# Reading a minibinder's interface with a Roseibium protein

The starting design is a helical minibinder of 90 residues, set against the strands and neighbouring loops of a Tat pathway signal sequence domain protein from Roseibium.

Target sequence: MFLLLMSCLTAEAQDGRPADRFDLQLNRLSPSGQGCLMTFVVRNGLPARLEKSAFEMVIFNGEGLVERMTVFDFGALPAGKTVVRQFEMQNMACEGIGRILVNGAKACTGEGIAPDTCIDALTAESRAEVPFGS

Starting binder: MRRRRRRRLRKKYRRRFKRLLREFERAQRAGGDLDYLFELFSQMNDALRQLLKLLPRRSNSAPVRALRQNGMDASVEEMKKFLEYYERVN

Predicted complex (target, then binder):
Amino acid sequence: MFLLLMSCLTAEAQDGRPADRFDLQLNRLSPSGQGCLMTFVVRNGLPARLEKSAFEMVIFNGEGLVERMTVFDFGALPAGKTVVRQFEMQNMACEGIGRILVNGAKACTGEGIAPDTCIDALTAESRAEVPFGS
Amino acid sequence: MRRRRRRRLRKKYRRRFKRLLREFERAQRAGGDLDYLFELFSQMNDALRQLLKLLPRRSNSAPVRALRQNGMDASVEEMKKFLEYYERVN
């Protein structure tokens, strides 16, 4: 006598914790005098407040050569918050920027935050005409 | 600051800046490590800032103005334009 238990297996989401990400979006490049204003949209998707967040950036020209190397400081970021940060490239026209690379984190601090957390959780994307990545 | 010391310091920082810029260009051509390039770039900007402090306040040519107005570290192009200017007038 067969007892067939047709259990409807509902696929429970594996632990449904949100992806813990640090989102950097290059949102816009805008001419600014003889320079270029760079607009970033930044989201701290980590479960903790960041007291410091800063990244080493490499700016390549249109010939693929390093033109500038600097630190972009995104500052303190409450957990879950999205902010806009802007950085001016003096005397470098937007058309002169070939791509932007995140080389690493200069600062990544907060309660329960390891130094490599920001770079490990980083998602970099561009909505501008210039590639942005790590 | 005594004029003699000021002139010696300008020569010191000019030589350091030129040496660092040449090493940066060499390392980049060799496919150099970005962390090493970052260190060189930081040292180049430090030497440049020291040199700028030693210029007369009325020195206001376009290359000098560009560097003094920069809210970020100078670019390679700005560094080269400044060096070309500085070597020409000194």
């Amino acid at each position: 006598m067969f007892l067939l238990l047709m259990s409807c297996l509902t696929a429970e989401a594996q632990d449904g914790r949100p992806a813990d990400r640090f989102d950097l979006q290059l949102n816009r490049l805008s001419p600014s005098g003889q320079g270029c204003l760079m607009t970033f949209v930044v989201r701290n998707g980590l479960p903790a407040r960041l007291e410091k967040s800063a990244f080493e950036m490499v700016i390549f020209n249109g010939e693929g050569l390093v033109e500038r190397m600097t630190v972009f400081d995104f500052g303190a970021l409450p957990a879950g918050k999205t902010v806009v940060r802007q950085f001016e490239m003096q005397n470098m026209a937007c058309e002169g920027i070939g791509r932007i690379l995140v080389n690493g984190a200069k600062a990544c601090t907060g309660e329960g935050i390891a130094p490599d957390t920001c770079i490990d959780a980083l998602t970099a994307e561009s909505r501008a005409e210039v590639p942005f990545g790590s | 600051m005594r004029r003699r010391r000021r002139r010696r310091l300008r020569k010191k920082y000019r030589r350091r800046f030129k040496r660092l810029l040449r090493e940066f260009e060499r390392a980049q051509r060799a496919g150099g490590d970005l962390d090493y390039l970052f260190e060189l770039f930081s040292q180049m900007n430090d030497a440049l800032r020291q040199l700028l402090k030693l210029l007369p306040r009325r020195s206001n040519s376009a290359p000098v103005r560009a560097l003094r107005q920069n809210g970020m570290d100078a670019s390679v192009e700005e560094m080269k334009k400044f060096l070309e200017y500085y070597e020409r007038v000194n």

Binder residues F24, L37, F38 and F41, from the first two helices, gather around target M69, while binder Q28 hydrogen-bonds to the backbone of target V66. Further along, a binder loop and the start of helix 4 lie against target E67, and binder E78 pairs with target R68. All structures here, and all gains, losses and ties, are computational estimates rather than measurements.

Each mutant carries binder substitutions made on the incumbent, the best design so far.

## 1. L37M

L37, in helix 2, rests against target M69. With methionine here, predicted binding rises, and the mutant becomes the incumbent. M37 reaches target V66 as well as M69, so the longer, flexible chain probably fills this hydrophobic patch better. Binder D73 also gains a backbone hydrogen bond to target R68.

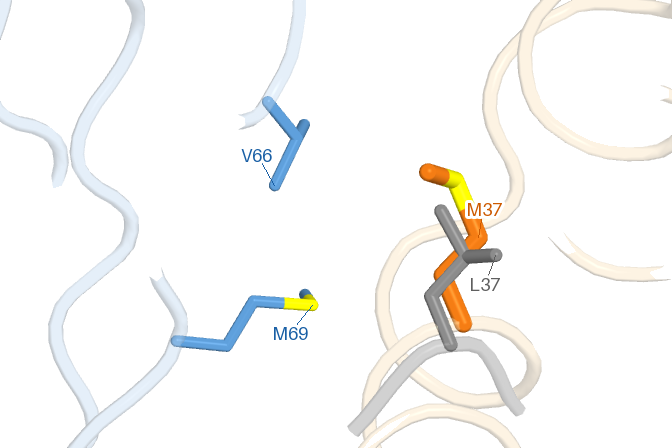
L37M beside target V66 and M69, with the old side chain gray, the new one orange and target residues blue. In every panel, a dashed line is a polar contact in that particular model; some don't hold up in repeat predictions, and the text doesn't count them.

## 2. S75D

Loop residue S75 sits against target E67. In the model, aspartate seems to hurt badly. D75 forms a salt bridge with target R68, the binder shifts, and helix 1 loses contacts with target L65 and V66. A carboxylate may be pushed away from E67 and toward R68, at the expense of packing elsewhere.

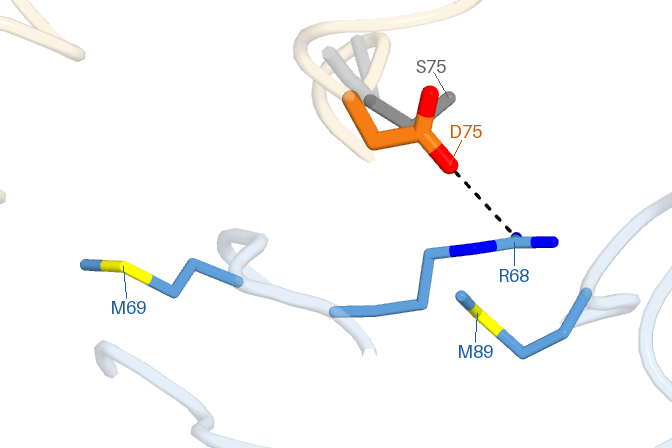
S75D with target R68, M69 and M89, the old binder laid onto the new pose.

## 3. F38H+E78I

F38, in helix 2, covers target E56, M57, M69 and T70; E78, in helix 4, bonds to target R68 and N91. The pair makes the computed interaction far weaker than the incumbent's. No reliable bound arrangement emerges, so the damage cannot be assigned to either substitution.

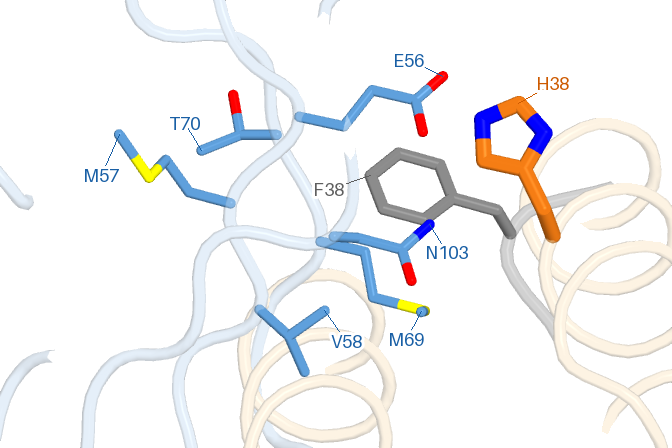
F38H laid onto the earlier pose, with target E56, M57, V58, M69, T70 and N103.

## 4. M37I+S75A

Consider changing both M37, which touches target V66 and M69, and S75, which touches target E67. Predicted affinity is sharply lowered, and the binder cannot be placed with confidence. Branching at 37 or the missing hydroxyl at 75 could be responsible.

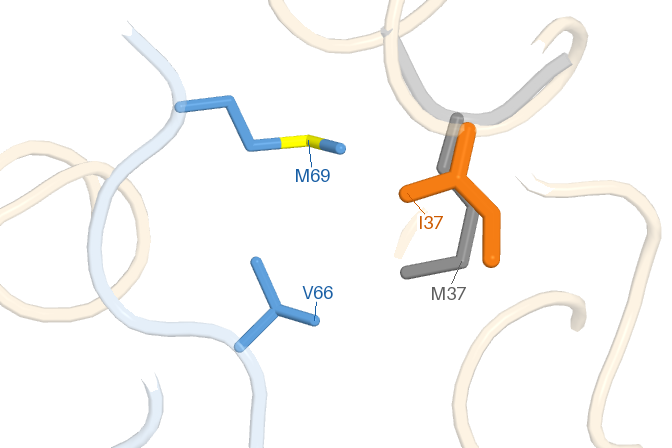
M37I laid onto the earlier pose, near target V66 and M69.

## 5. Q28Y

Q28, in helix 1, lies against target L65 and V66 and bonds to the V66 backbone. The computed verdict on tyrosine is destabilizing. Y28 keeps the packing but bonds to the backbone of target G64 instead, and binder F24 loses target V66. The ring may be too long to preserve the original geometry.

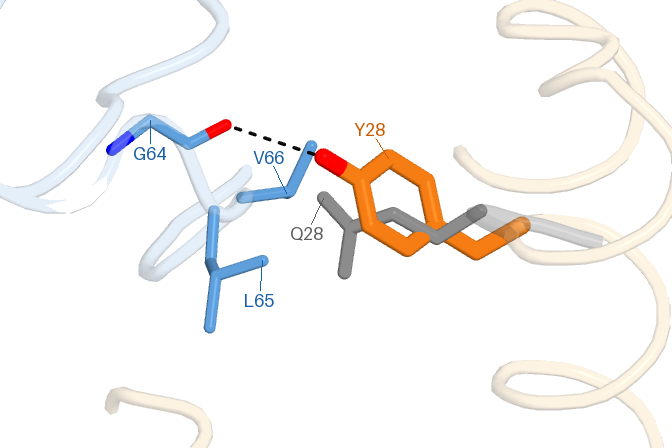
Q28Y beside target G64, L65 and V66.

## 6. Q28V+F41V

Q28 holds target L65 and V66, while F41, in helix 2, leans on target R68 and M69. Given two valines, predicted binding drops steeply. V28 only grazes target V66, V41 has no lasting partner, and the binder shifts. Both side chains look too short, and a new salt bridge from binder D73 to target K106 does not compensate.

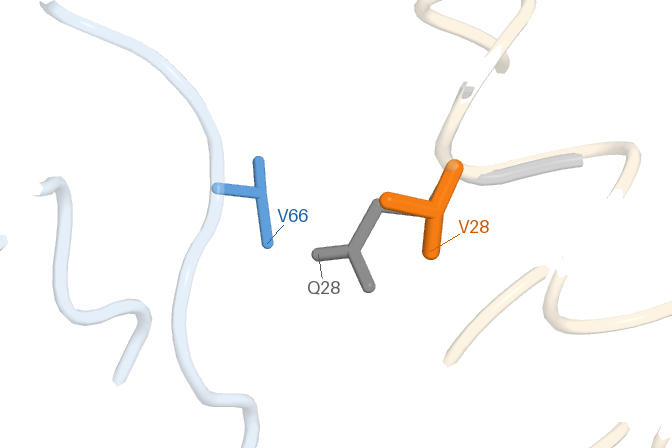
Q28V near target V66, the old binder laid onto the new pose.

## 7. N70S+E77S+E78V

N70, in helix 3, brushes target R68, Q90 and N91. E77 bonds through its backbone to target E67, and E78 engages target R68 and N91. The combination seems to hurt greatly, with no convincing complex predicted. That leaves no contacts from which to read a cause.

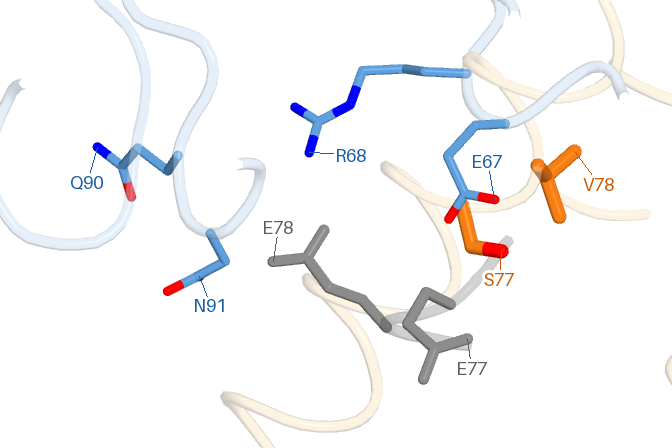
E77S+E78V laid onto the earlier pose, with target E67, R68, Q90 and N91.

## 8. Q28F+F41W

Q28 meets target L65 and V66, and F41 meets target R68 and M69. Enlarging both makes the modelled interaction much weaker. Yet F28 adds target F60, and W41 gains a hydrogen bond to the target M69 backbone. Losing the bond from 28 to target V66, or accommodating the extra bulk, may outweigh these additions.

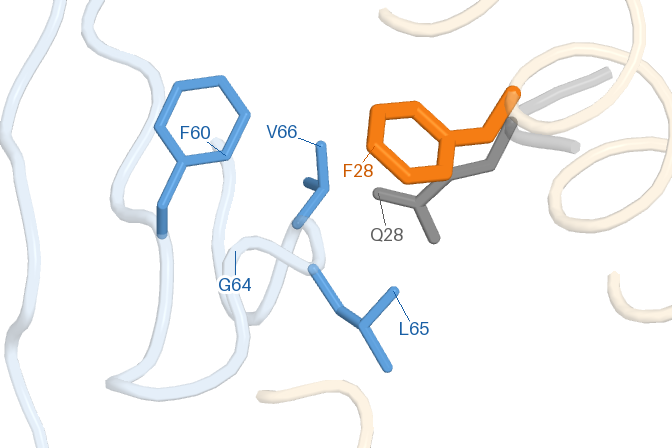
Q28F with target F60, G64, L65 and V66.

## 9. M37V+D73I+E77H

M37 spans target V66 and M69, loop residue D73 hydrogen-bonds to target R68 and T70, and the E77 backbone bonds to target E67. With all three replaced, expected affinity is greatly lowered. The model finds no dependable placement, and the three effects cannot be separated.

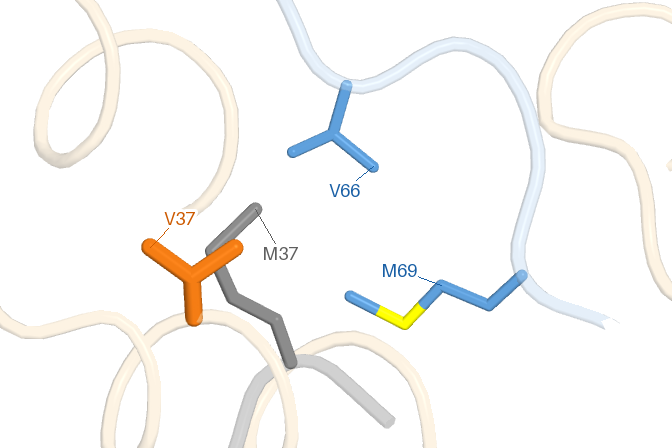
M37V beside target V66 and M69.

## 10. F41L+A66I

F41 lies over target R68 and M69, while A66, in helix 3, scarcely reaches target N91. The pair is predicted to be strongly destabilizing. I66 now rests on N91, but L41 loses target R68 and binder F24 loses target M69. A peripheral contact seems a poor trade for central packing.

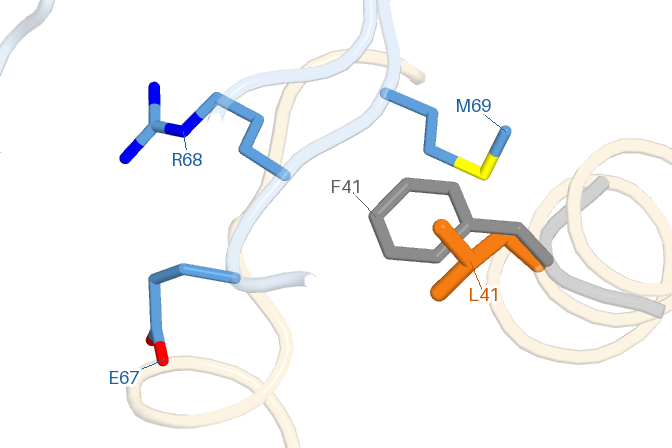
F41L with target E67, R68 and M69.

## 11. F41Y

Here F41, against target R68 and M69, simply gains a hydroxyl. Predicted binding stays about level, and the incumbent stands. Y41 keeps both partners, suggesting that the six-membered ring does the work and the hydroxyl adds little.

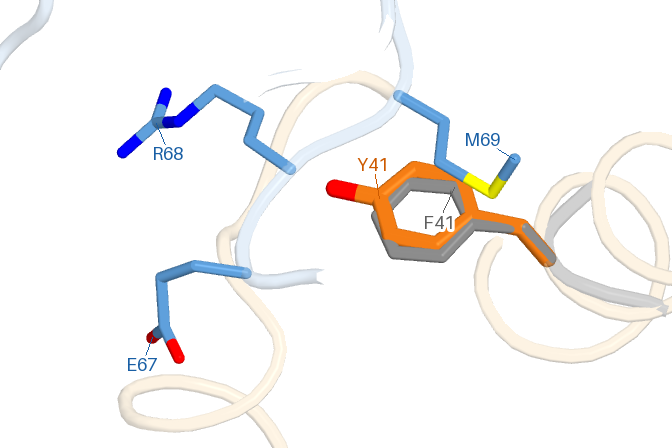
F41Y with target E67, R68 and M69.

## 12. Q28N+V76Y

Q28 contacts target L65 and V66, and V76, in helix 4, pairs backbone to backbone with target E67. The change is predicted to help, and both substitutions join L37M in the incumbent. N28 and Y76 keep their predecessors' packing and hydrogen bonds, so the contacts explain neither the gain nor which substitution supplies it.

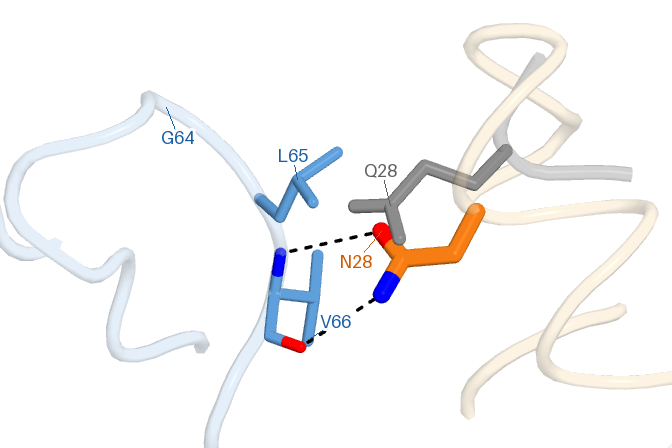
Q28N beside target G64, L65 and V66.

## 13. R2T+D73S

R2, in helix 1, has no lasting target contact, while D73 bonds through its backbone to target R68. The pair leaves the computed interaction neither clearly stronger nor weaker, and is not kept. T2 stays unengaged and S73 retains the bond, as a main-chain interaction allows. Binder M72 loses target T70 and M89 without evident net cost.

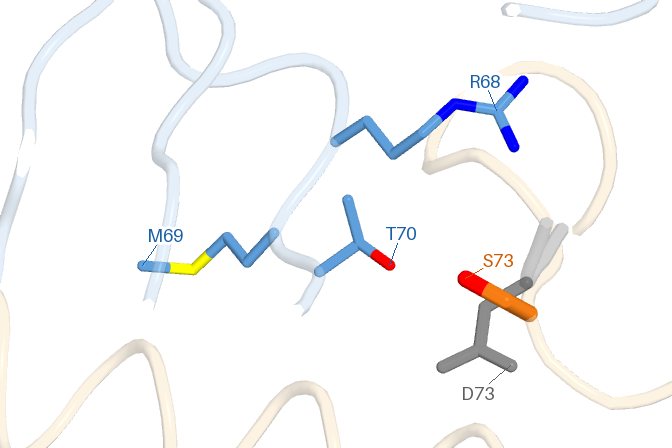
D73S with target R68, M69 and T70.

## 14. F38E+F41L

Consider removing two rings: F38, on target E56, M69, T70 and V71, and F41, on target R68 and M69. Predicted affinity is lowered. E38 forms a salt bridge with target K106 but sits near the like charge of E56. L41 keeps only target M69, which binder L34 gains and binder F24 and M37 lose. Repulsion and a loosened hydrophobic cluster are both plausible causes.

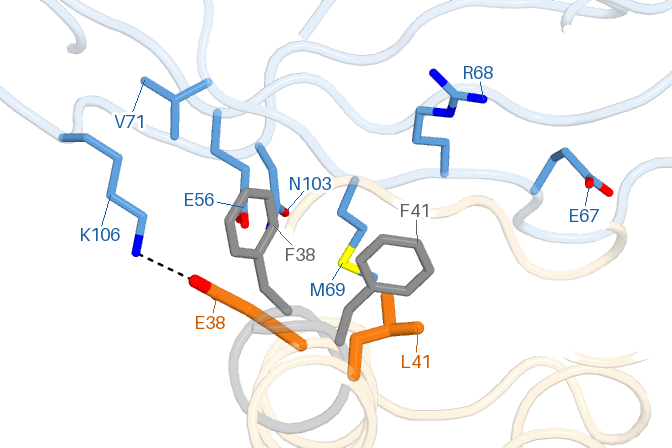
F38E+F41L among target E56, E67, R68, M69, V71, N103 and K106.

## 15. S75A

In this incumbent, S75 both touches and hydrogen-bonds to target E67. The computed verdict on alanine is severely destabilizing, with no trustworthy bound structure. Since only a hydroxyl is removed, its bond probably helps seat the loop. This substitution could also account for the result in mutant 4.

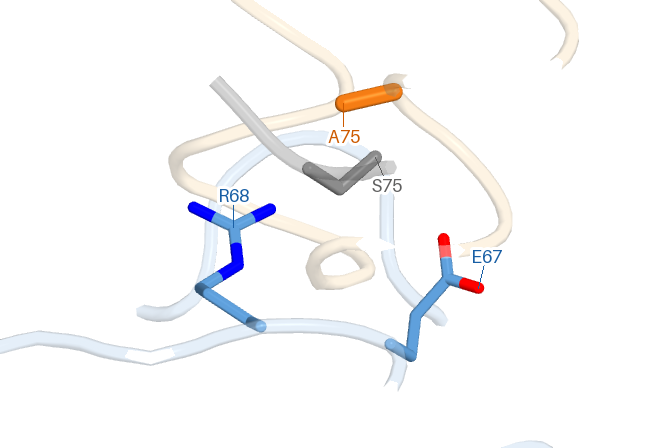
S75A laid onto the earlier pose, beside target E67 and R68.

## 16. S61A+D73N+E78V

Loop residue S61 has no regular partner on the target, D73 bonds to target R68, and E78 bonds to target R68 and N91. With these substitutions predicted binding rises, and all three are carried forward. A61 stays unengaged, N73 adds a hydrogen bond to target T70, and V78 rests on N91 without the salt bridge. Binder L34, N70 and S75 gain contacts with target V58, N91 and R68, respectively. The interface may settle more snugly, though no single substitution can be credited.

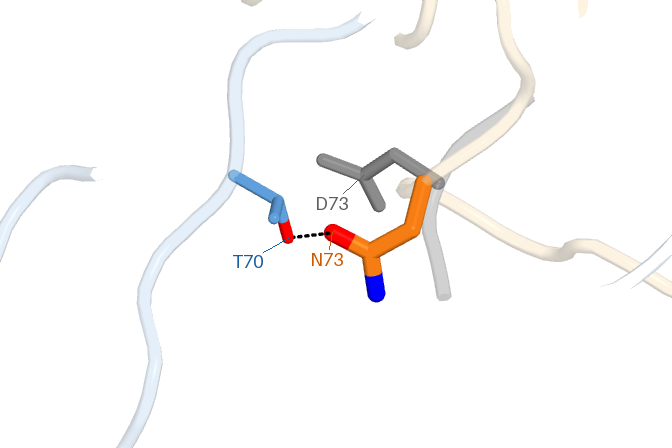
D73N beside target T70.

## 17. F38W+N70G+E77R

F38 covers target E56 and M69 through V71, N70 bonds to target R68 and N91, and E77 sits near the like-charged target E67. The change seems to do little to predicted binding, so the incumbent stays. W38 reaches target M57 and V58, and R77 removes the repulsion while keeping its backbone bond. However, G70 loses its hydrogen bonds and binder F24 leaves target M69, so gains and losses may cancel.

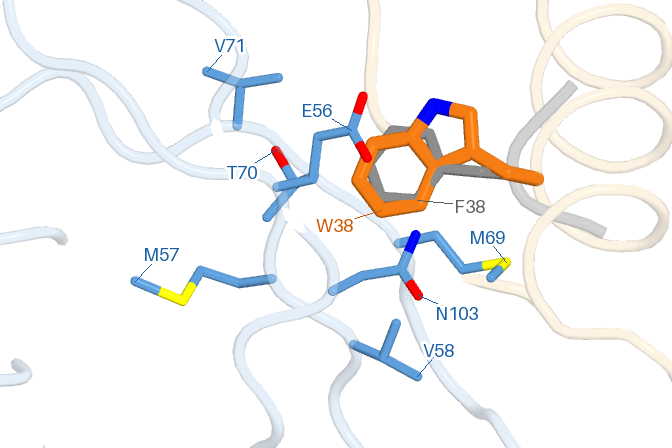
F38W among target E56, M57, V58, M69, T70, V71 and N103.

## 18. L34M+F41A

L34, in helix 2, touches target V58, and F41 covers target R68 and M69. The pair makes the predicted interaction far weaker, and the binder's position becomes uncertain. Loss of the ring is the likelier cause, given the other mutants that shrink F41, but L34M is never tested alone.

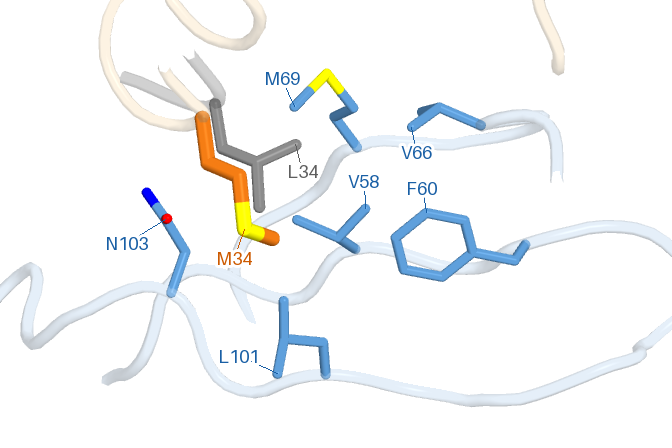
L34M laid onto the earlier pose, with target V58, F60, V66, M69, L101 and N103.

## What this target wants

The best design is mutant 16, which carries Q28N+L37M+S61A+D73N+V76Y+E78V. It is predicted to bind far better than the start, with a confidently modelled interface.

Final binder: MRRRRRRRLRKKYRRRFKRLLREFERANRAGGDLDYMFELFSQMNDALRQLLKLLPRRSNAAPVRALRQNGMNASYEVMKKFLEYYERVN

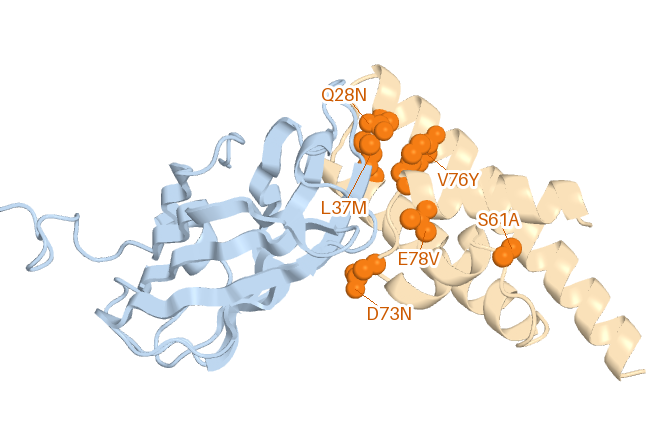
The final complex, with the target pale blue, the binder pale orange and side chains that differ from the start as orange spheres.

The predictions favor a hydrophobic cluster around target V66 and M69, built from binder F24, M37, F38 and F41. Methionine at 37 is the only gain traced to a single substitution. Position 41 takes phenylalanine or tyrosine, and 38 appears to tolerate tryptophan. Mutants with smaller residues or tryptophan at 41, or histidine or glutamate at 38, all fare worse, although each carries a second substitution.

Around that cluster, the predictions favor compact polar side chains on the binder: an amide at 28 for the target V66 backbone, asparagine at 73 near target T70, and especially serine at 75 for target E67. Binder positions 76 and 77 hold E67 through their backbones and allow some variety, while 78 can do without its salt bridge.

The models argue against alanine or aspartate at 75, aromatic rings at 28, and any new peripheral contact that comes at the expense of the central packing.